# Side-chain substitutions in a minibinder against a *Lacibacter luteus* CHRD domain-containing protein

Target, the CHRD domain-containing protein: MKMKRTRTIVAVFLFSAIALVSCKKESASESEQPYTANCNGDSQAPPNGSTATATFNGKYNSSTGTFSGTLTYSGITPTGWYVQKGTTLVNGEIIASLGAVVTSPVSINIQLSASAAAELKAGNCYVNIQSAAYPSGEIRGKLVAK

Starting binder, 76 residues: DLALAEKIIEEMKGENASEVKEVLDELAETIAKNEAALDGNPEMKKLARLLFFSLLAIYREKDREERRSGGHHHHQ

The predicted pose of the binder on its target:
Amino acid sequence: MKMKRTRTIVAVFLFSAIALVSCKKESASESEQPYTANCNGDSQAPPNGSTATATFNGKYNSSTGTFSGTLTYSGITPTGWYVQKGTTLVNGEIIASLGAVVTSPVSINIQLSASAAAELKAGNCYVNIQSAAYPSGEIRGKLVAK
Amino acid sequence: DLALAEKIIEEMKGENASEVKEVLDELAETIAKNEAALDGNPEMKKLARLLFFSLLAIYREKDREERRSGGHHHHQ
Repeated sequence: MKMKRTRTIVAVFLFSAIALVSCKKESASESEQPYTANCNGDSQAPPNGSTATATFNGKYNSSTGTFSGTLTYSGITPTGWYVQKGTTLVNGEIIASLGAVVTSPVSINIQLSASAAAELKAGNCYVNIQSAAYPSGEIRGKLVAK
Repeated sequence: DLALAEKIIEEMKGENASEVKEVLDELAETIAKNEAALDGNPEMKKLARLLFFSLLAIYREKDREERRSGGHHHHQ
């Protein structure tokens, strides 16, 4: 009994707030697609209290399979950084390493596998930055096509 | 923008683990089906995530309690 009302309330909550946002993203058909990510602790699953930040600005070249750009970070001592696939609610699977940990700003230049590139194009990927305090990730940011 | 999320969270504190899990699964499915729309509405995305992770914490606590107190009958 109570569960039916609660489920109705949850559905109304999400339906009423989402229903008006129907505009869909447009995929680019160029050989180079710009990407950005803005990483923070609030985007982790679950959210954490970290105030660290990072920004990725780069591109994916579909002709060469190259994912490249610049990663900058502040307030974190990284132990690793990755492209991962997953929804906003999960700790997703690592699908690529962004390279060796070095001091910000960081030049990124890696090759994506065909499956990783497909996930990136589908909008299913995020940048995740790990630290000793947060071995599974201190901050993350969704990779958004520009 | 609502105390609705807080009301839902408070109501779920009075439910057993199985009932909280059903709401979590429904919420996760709704969020997954609407990720593109939520990406276009950051405030709503933040609120939906807050609701989900708050309920997940409640579920984990209730699941732990029920396992220690013989909640095996509730996890068929």

The starting binder met two regions of the target. Its three helices lay against the largely hydrophobic N-terminal stretch, from Lys2 to Ile18. Helices 2 and 3 also reached a patch formed by target residues Asp42 to Pro47, the Thr87 to Leu89 loop and the strand residue Lys142.

All structures and changes in binding described here were computed, and none was measured. Each mutant was built on, and compared with, the best design so far, termed the baseline. Substitutions always refer to the binder.

## The N-terminal stretch and the neighbouring Leu89 loop

The first mutant was Glu19Leu + Met44Leu. Glu19 had rested against target Met3, and Met44 against target Phe13 and Ala17. The pair was flagged as probably neutral for predicted affinity and was not kept. Leu19 still met Met3, while Leu44 exchanged Phe13 for target Ile18, suggesting a roughly even trade of hydrophobic contacts.

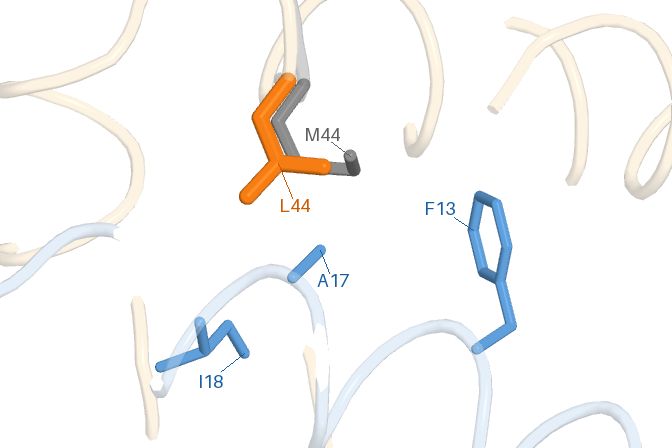
Met44Leu beside target Phe13, Ala17 and Ile18, with the old side chain gray, the new one orange and target residues blue. Throughout, dashed lines are the polar contacts of just the one model drawn; the discussion ignores those that don't recur across predictions.

Ile31Tyr + Phe52Tyr altered two side chains that lay against target Leu89. Computationally, this mutant bound less well than the baseline. Both tyrosines retained that contact, and Tyr31 hydrogen-bonded to target Thr88, but binder Glu15, Leu38 and Lys45 lost their packing. Added bulk and polarity around the leucine may have disturbed the wider fit.

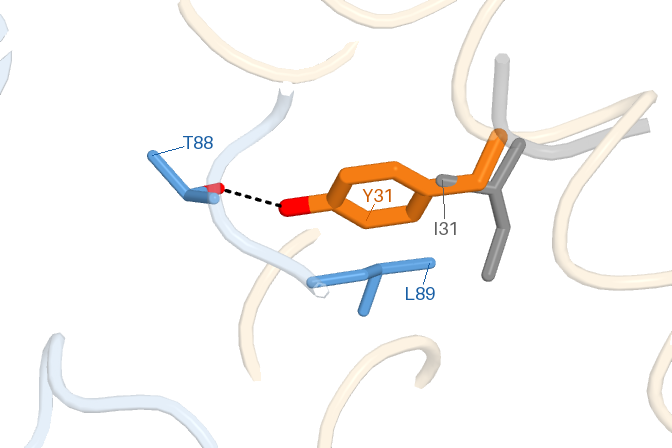
Ile31Tyr with target Thr88 and Leu89.

In Glu22Ile + Thr30Val + Leu38Ala, the original residues had formed a salt bridge with target Arg7 and touched target Leu14 and Ile18, respectively. Predicted binding strength was lower than for the baseline. The complex could not be modelled reliably, although removing a charge pair and shortening a hydrophobic side chain were both plausible costs.

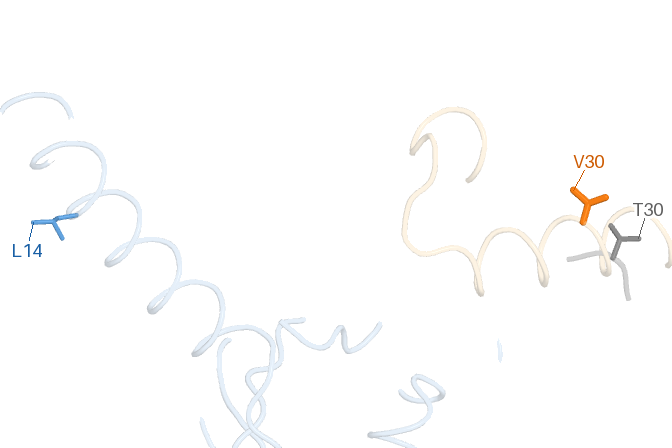
Thr30Val near target Leu14.

Asp1Gln + Thr30Ile replaced an aspartate with no steady partner and the threonine on target Leu14. Predicted affinity rose, and this mutant became the baseline. Gln1 reached target Phe13 and Ile30 stayed on Leu14, while binder Leu27 and Ala37 picked up target Val10 and Ile18. A more hydrophobic face probably suited this stretch, though neither substitution was tested alone.

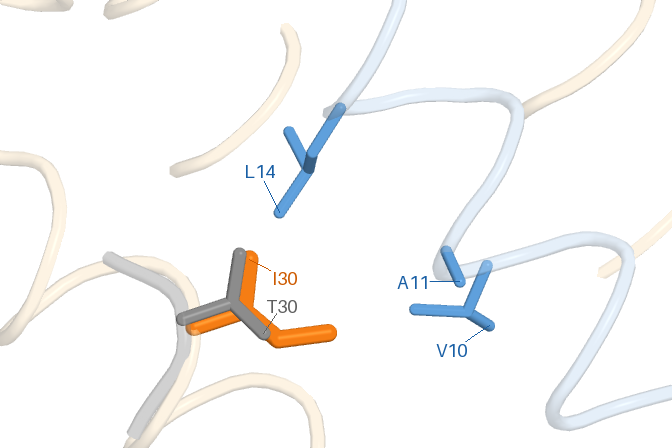
Thr30Ile among target Val10, Ala11 and Leu14.

## Lys142 and the hydrophobic contacts of the three helices

Asp39Tyr + Leu51Glu changed the salt-bridge partner of target Lys142 and a leucine that touched target Phe13. The modelled association was far weaker than in the baseline, and the binder's position was uncertain. Tyrosine could not supply the negative charge, and glutamate probably made a poor neighbour for an aromatic ring.

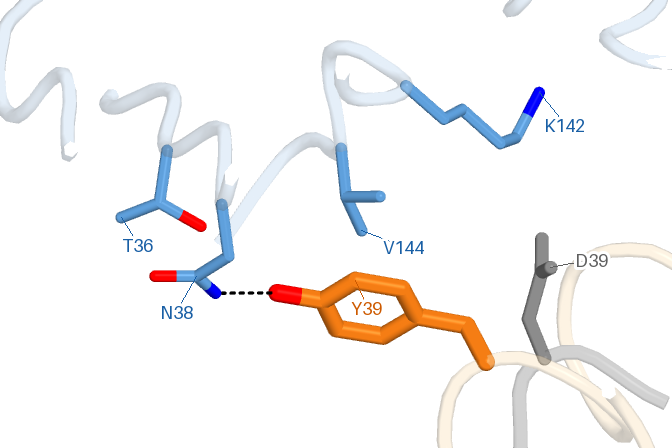
Asp39Tyr with target Thr36, Asn38, Lys142 and Val144.

Glu19Asp + Glu22Lys + Ile31Asp involved Glu19, which lay on target Met3, Glu22, which by then only grazed it, and Ile31, on target Leu89. The prediction flagged a large loss of affinity. No dependable structure emerged, but placing a carboxylate against the leucine was a likely liability.

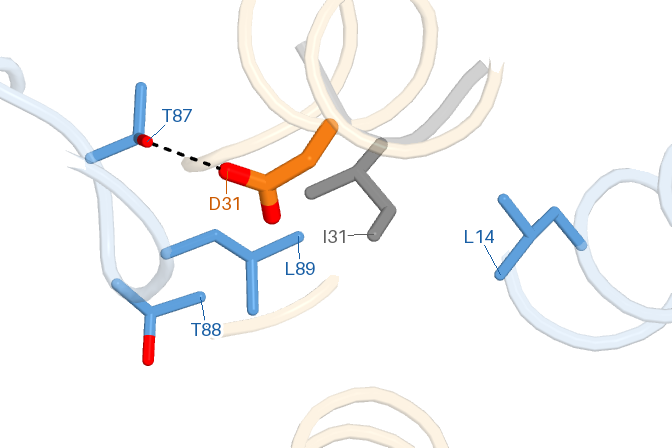
Ile31Asp with target Leu14, Thr87, Thr88 and Leu89.

Leu4Asn + Ile8Leu lay in helix 1, where Leu4 had touched target Ile9 and Phe13, and Ile8 target Ile9 and Val10. In the calculation, the mutant bound comparably to the baseline, which was retained. Asn4 had no steady partner and Leu8 kept only Ile9, so these helix 1 contacts appeared to contribute little.

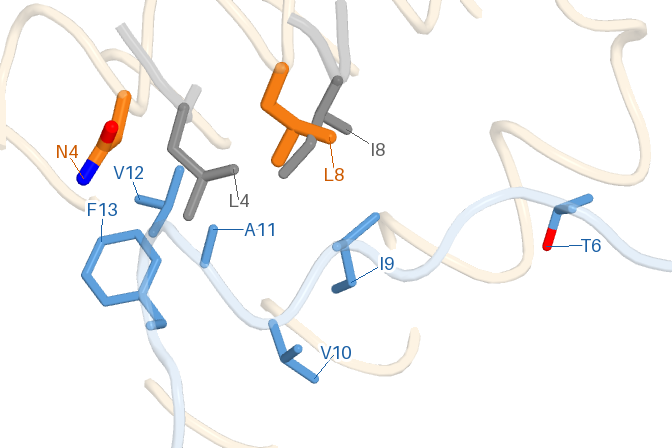
Leu4Asn and Ile8Leu along target Thr6 and Ile9 to Phe13.

Ile31Tyr + Asn34Phe put aromatic rings at positions that had contacted target Leu89 and Ile18, respectively. Computed binding strength was far below the baseline, with no clear binding geometry. Both mutants carrying Tyr31 had now fared worse, consistent with limited room there, although each had a second substitution.

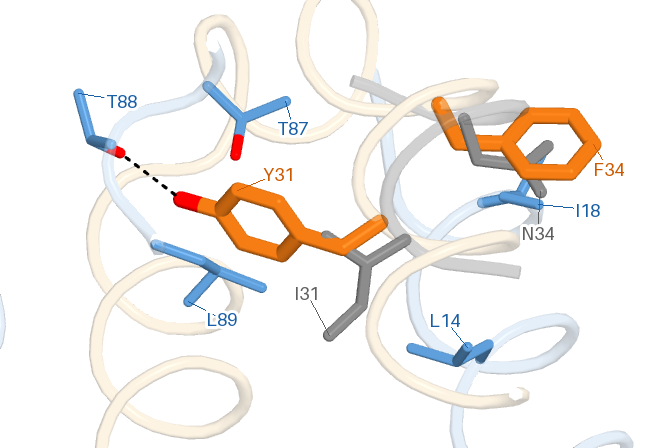
Ile31Tyr and Asn34Phe with target Leu14, Ile18 and Thr87 to Leu89.

In Leu27Ala + Glu35Met, the leucine had covered target Val10 and Leu14, while the glutamate had touched target Thr87 and hydrogen-bonded to the Thr88 backbone. Predicted affinity fell sharply. Ala27 only brushed Leu14, and Met35 stayed on Thr87 without the hydrogen bond. Either loss could have been responsible, and a new contact between binder Val23 and Val10 apparently did not compensate.

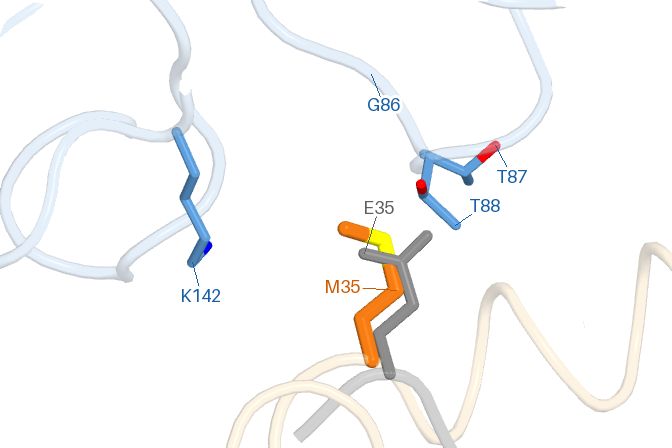
Glu35Met with target Gly86, Thr87, Thr88 and Lys142.

Leu4Met + Asn34Leu revisited the residues facing target Ile9 and Phe13, and target Ile18, respectively. The modelled interaction was much weaker than in the baseline, and no placement was trustworthy. Position 4 had tolerated asparagine, whereas both hydrophobic replacements of Asn34 occurred in poor mutants. Suspicion therefore fell on position 34, though its contacts did not explain why.

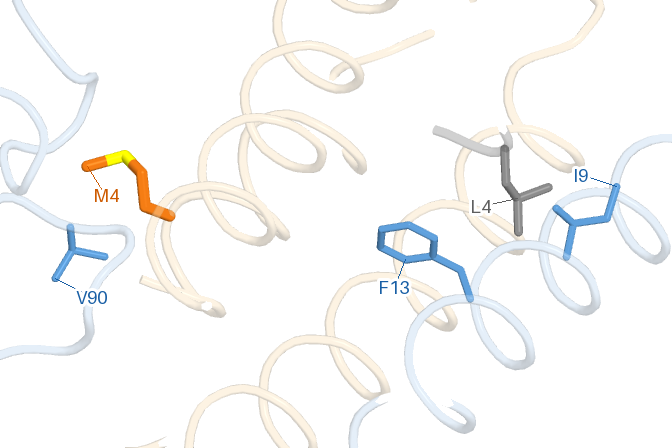
Leu4Met, laid onto the earlier design's pose, with target Ile9, Phe13 and Val90.

## The Thr87 loop and the surrounding patch

Glu11Gln + Glu29Arg + Ala32Glu changed a glutamate that skimmed target Thr6 and two residues without steady target contacts. The calculation flagged a large gain in affinity, and the mutant became the baseline. Gln11 and Arg29 had no lasting partners, but Glu32 hydrogen-bonded to target Thr87 and lay against both Thr87 and Leu89. Its length and polar tip made it the likeliest contributor, though the three substitutions arrived together.

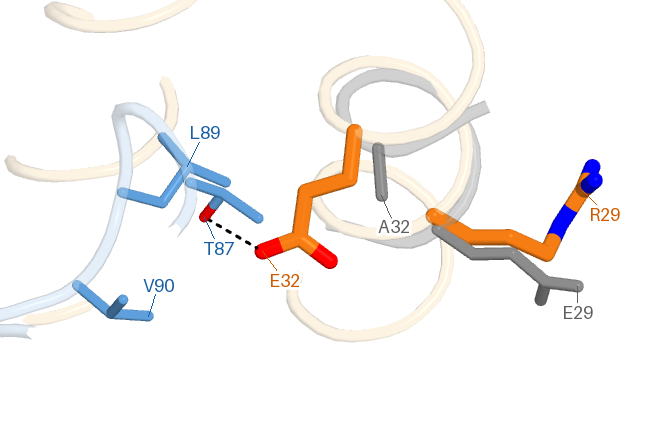
Ala32Glu and Glu29Arg with target Thr87, Leu89 and Val90.

Glu32Ala + Lys46Arg reverted the glutamate on target Thr87 and Leu89 and replaced a lysine at the fringe of target Asp42. Computationally, it bound less favorably than the baseline. Ala32 scarcely reached Thr87, while Arg46 remained as marginal as the lysine. This supported a role for Glu32 without fully isolating it.

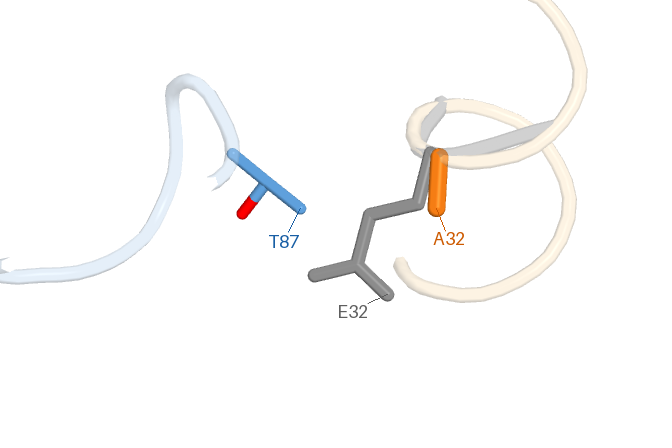
Glu32Ala near target Thr87, with the old binder laid onto the new pose.

Asp39Gln + Phe52Met altered the salt bridge to target Lys142 and a ring resting on target Leu89. Binding strength was predicted to be far lower than for the baseline, and the arrangement of the complex was unresolved. Glutamine lacked the charge, and flexible methionine may have covered the leucine less well.

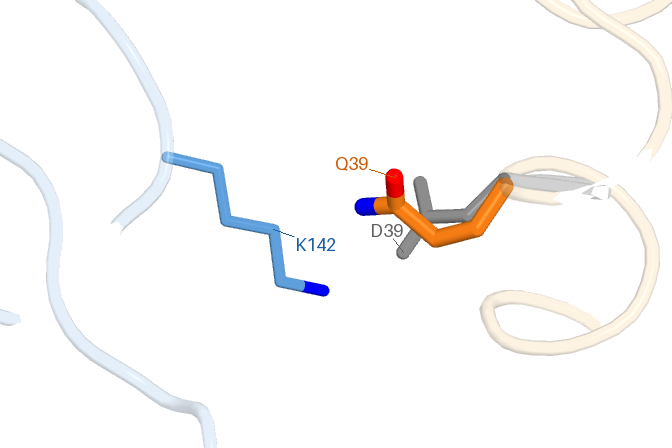
Asp39Gln, laid onto the earlier design's pose, beside target Lys142.

Asp39Asn + Lys46Ile + Phe52Glu changed the same partners of target Lys142 and Leu89, together with the lysine near target Asp42. Predicted affinity dropped steeply, leaving no credible model of the complex. Asparagine preserved the shape of aspartate but not its charge, which every replacement at position 39 had removed. A glutamate facing Leu89 could equally have been to blame.

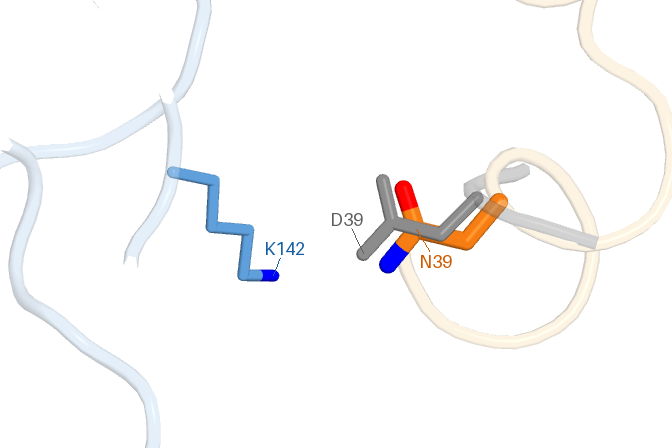
Asp39Asn, laid onto the earlier design's pose, beside target Lys142.

In Glu32Phe + Lys45Ser, the glutamate had engaged target Thr87 and Leu89, and the lysine had lain along target Thr88. The computed association was far weaker than in the baseline, and the binder could not be placed with confidence. Phenylalanine could not reproduce the hydrogen bond, and serine was probably too short to reach the loop.

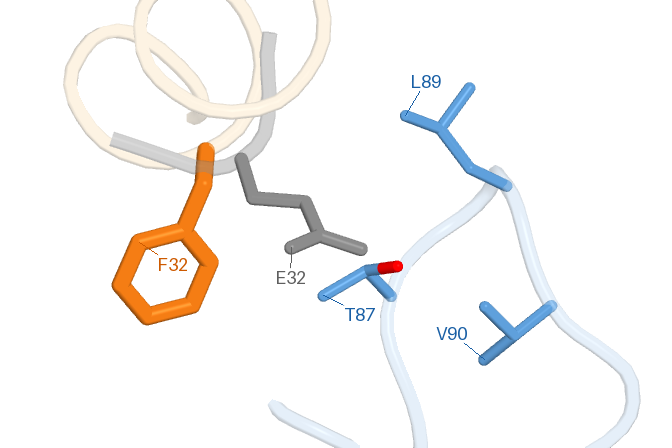
Glu32Phe with target Thr87, Leu89 and Val90.

Glu32Asp + Glu35Arg + Phe53Met replaced both glutamates on the target's Thr87 loop and the ring spanning target Ala45, Pro46, Pro47 and Leu89. The prediction flagged a severe loss of affinity and gave no reliable structure. A shorter acid, a reversed charge and the loss of a flat surface against the prolines were all possible causes.

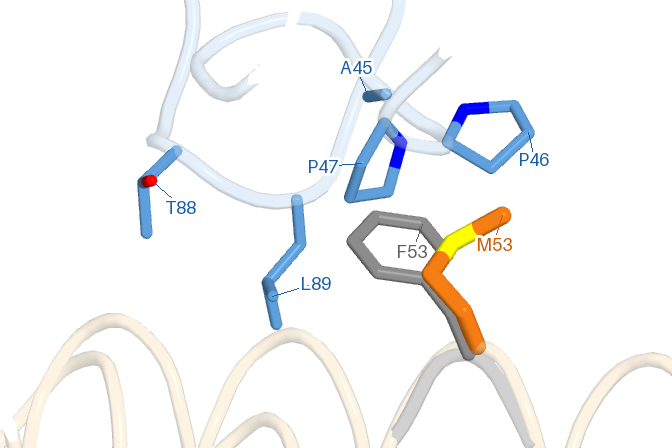
Phe53Met, laid onto the earlier design's pose, with target Ala45 to Pro47, Thr88 and Leu89.

## What the target favored in a binder

The best design carried Asp1Gln + Glu11Gln + Glu29Arg + Thr30Ile + Ala32Glu and was predicted to bind far better than the starting binder.

Final sequence: QLALAEKIIEQMKGENASEVKEVLDELARIIEKNEAALDGNPEMKKLARLLFFSLLAIYREKDREERRSGGHHHHQ

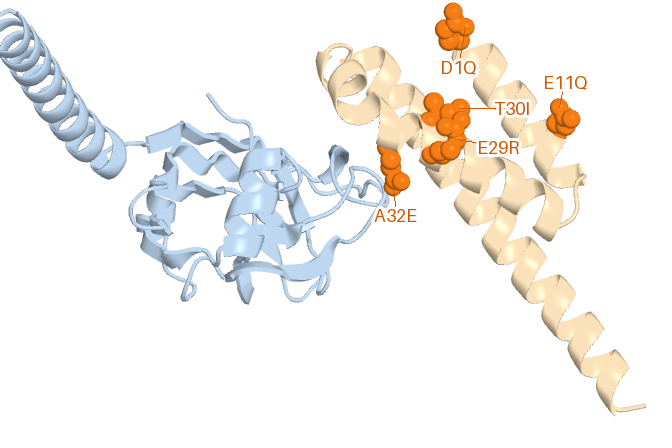
The final complex, with the target pale blue, the binder pale orange and side chains that differ from the start as orange spheres.

Its confidently modelled interface lay on helices 2 and 3 and did not include the target's N-terminal stretch. The predictions favored a hydrophobic cluster of binder Ile31, Phe52 and Phe53 around target Leu89, with Phe53 also covering target Ala45 to Pro47. Beside it, they favored long acidic side chains, with binder Glu32 hydrogen-bonded to target Thr87 and Glu35 to the Thr88 backbone, and a negative charge at binder position 39 to pair with target Lys142.

Binder Lys45 supplied a long side chain against target Thr88. Binder Arg49 hydrogen-bonded to Thr88 and to the backbone of target Asp42 to Gln44, but it was never substituted, so its importance rested on the structure alone.

The predictions disfavored mutants that neutralized binder Asp39, replaced Glu32 or Glu35, put tyrosine or an acid at position 31 or 52, exchanged either phenylalanine for methionine, or made Asn34 hydrophobic. Positions 4, 8, 19 and 44 tolerated some change. Because every mutant combined substitutions, these preferences were better supported as a pattern than for any single residue.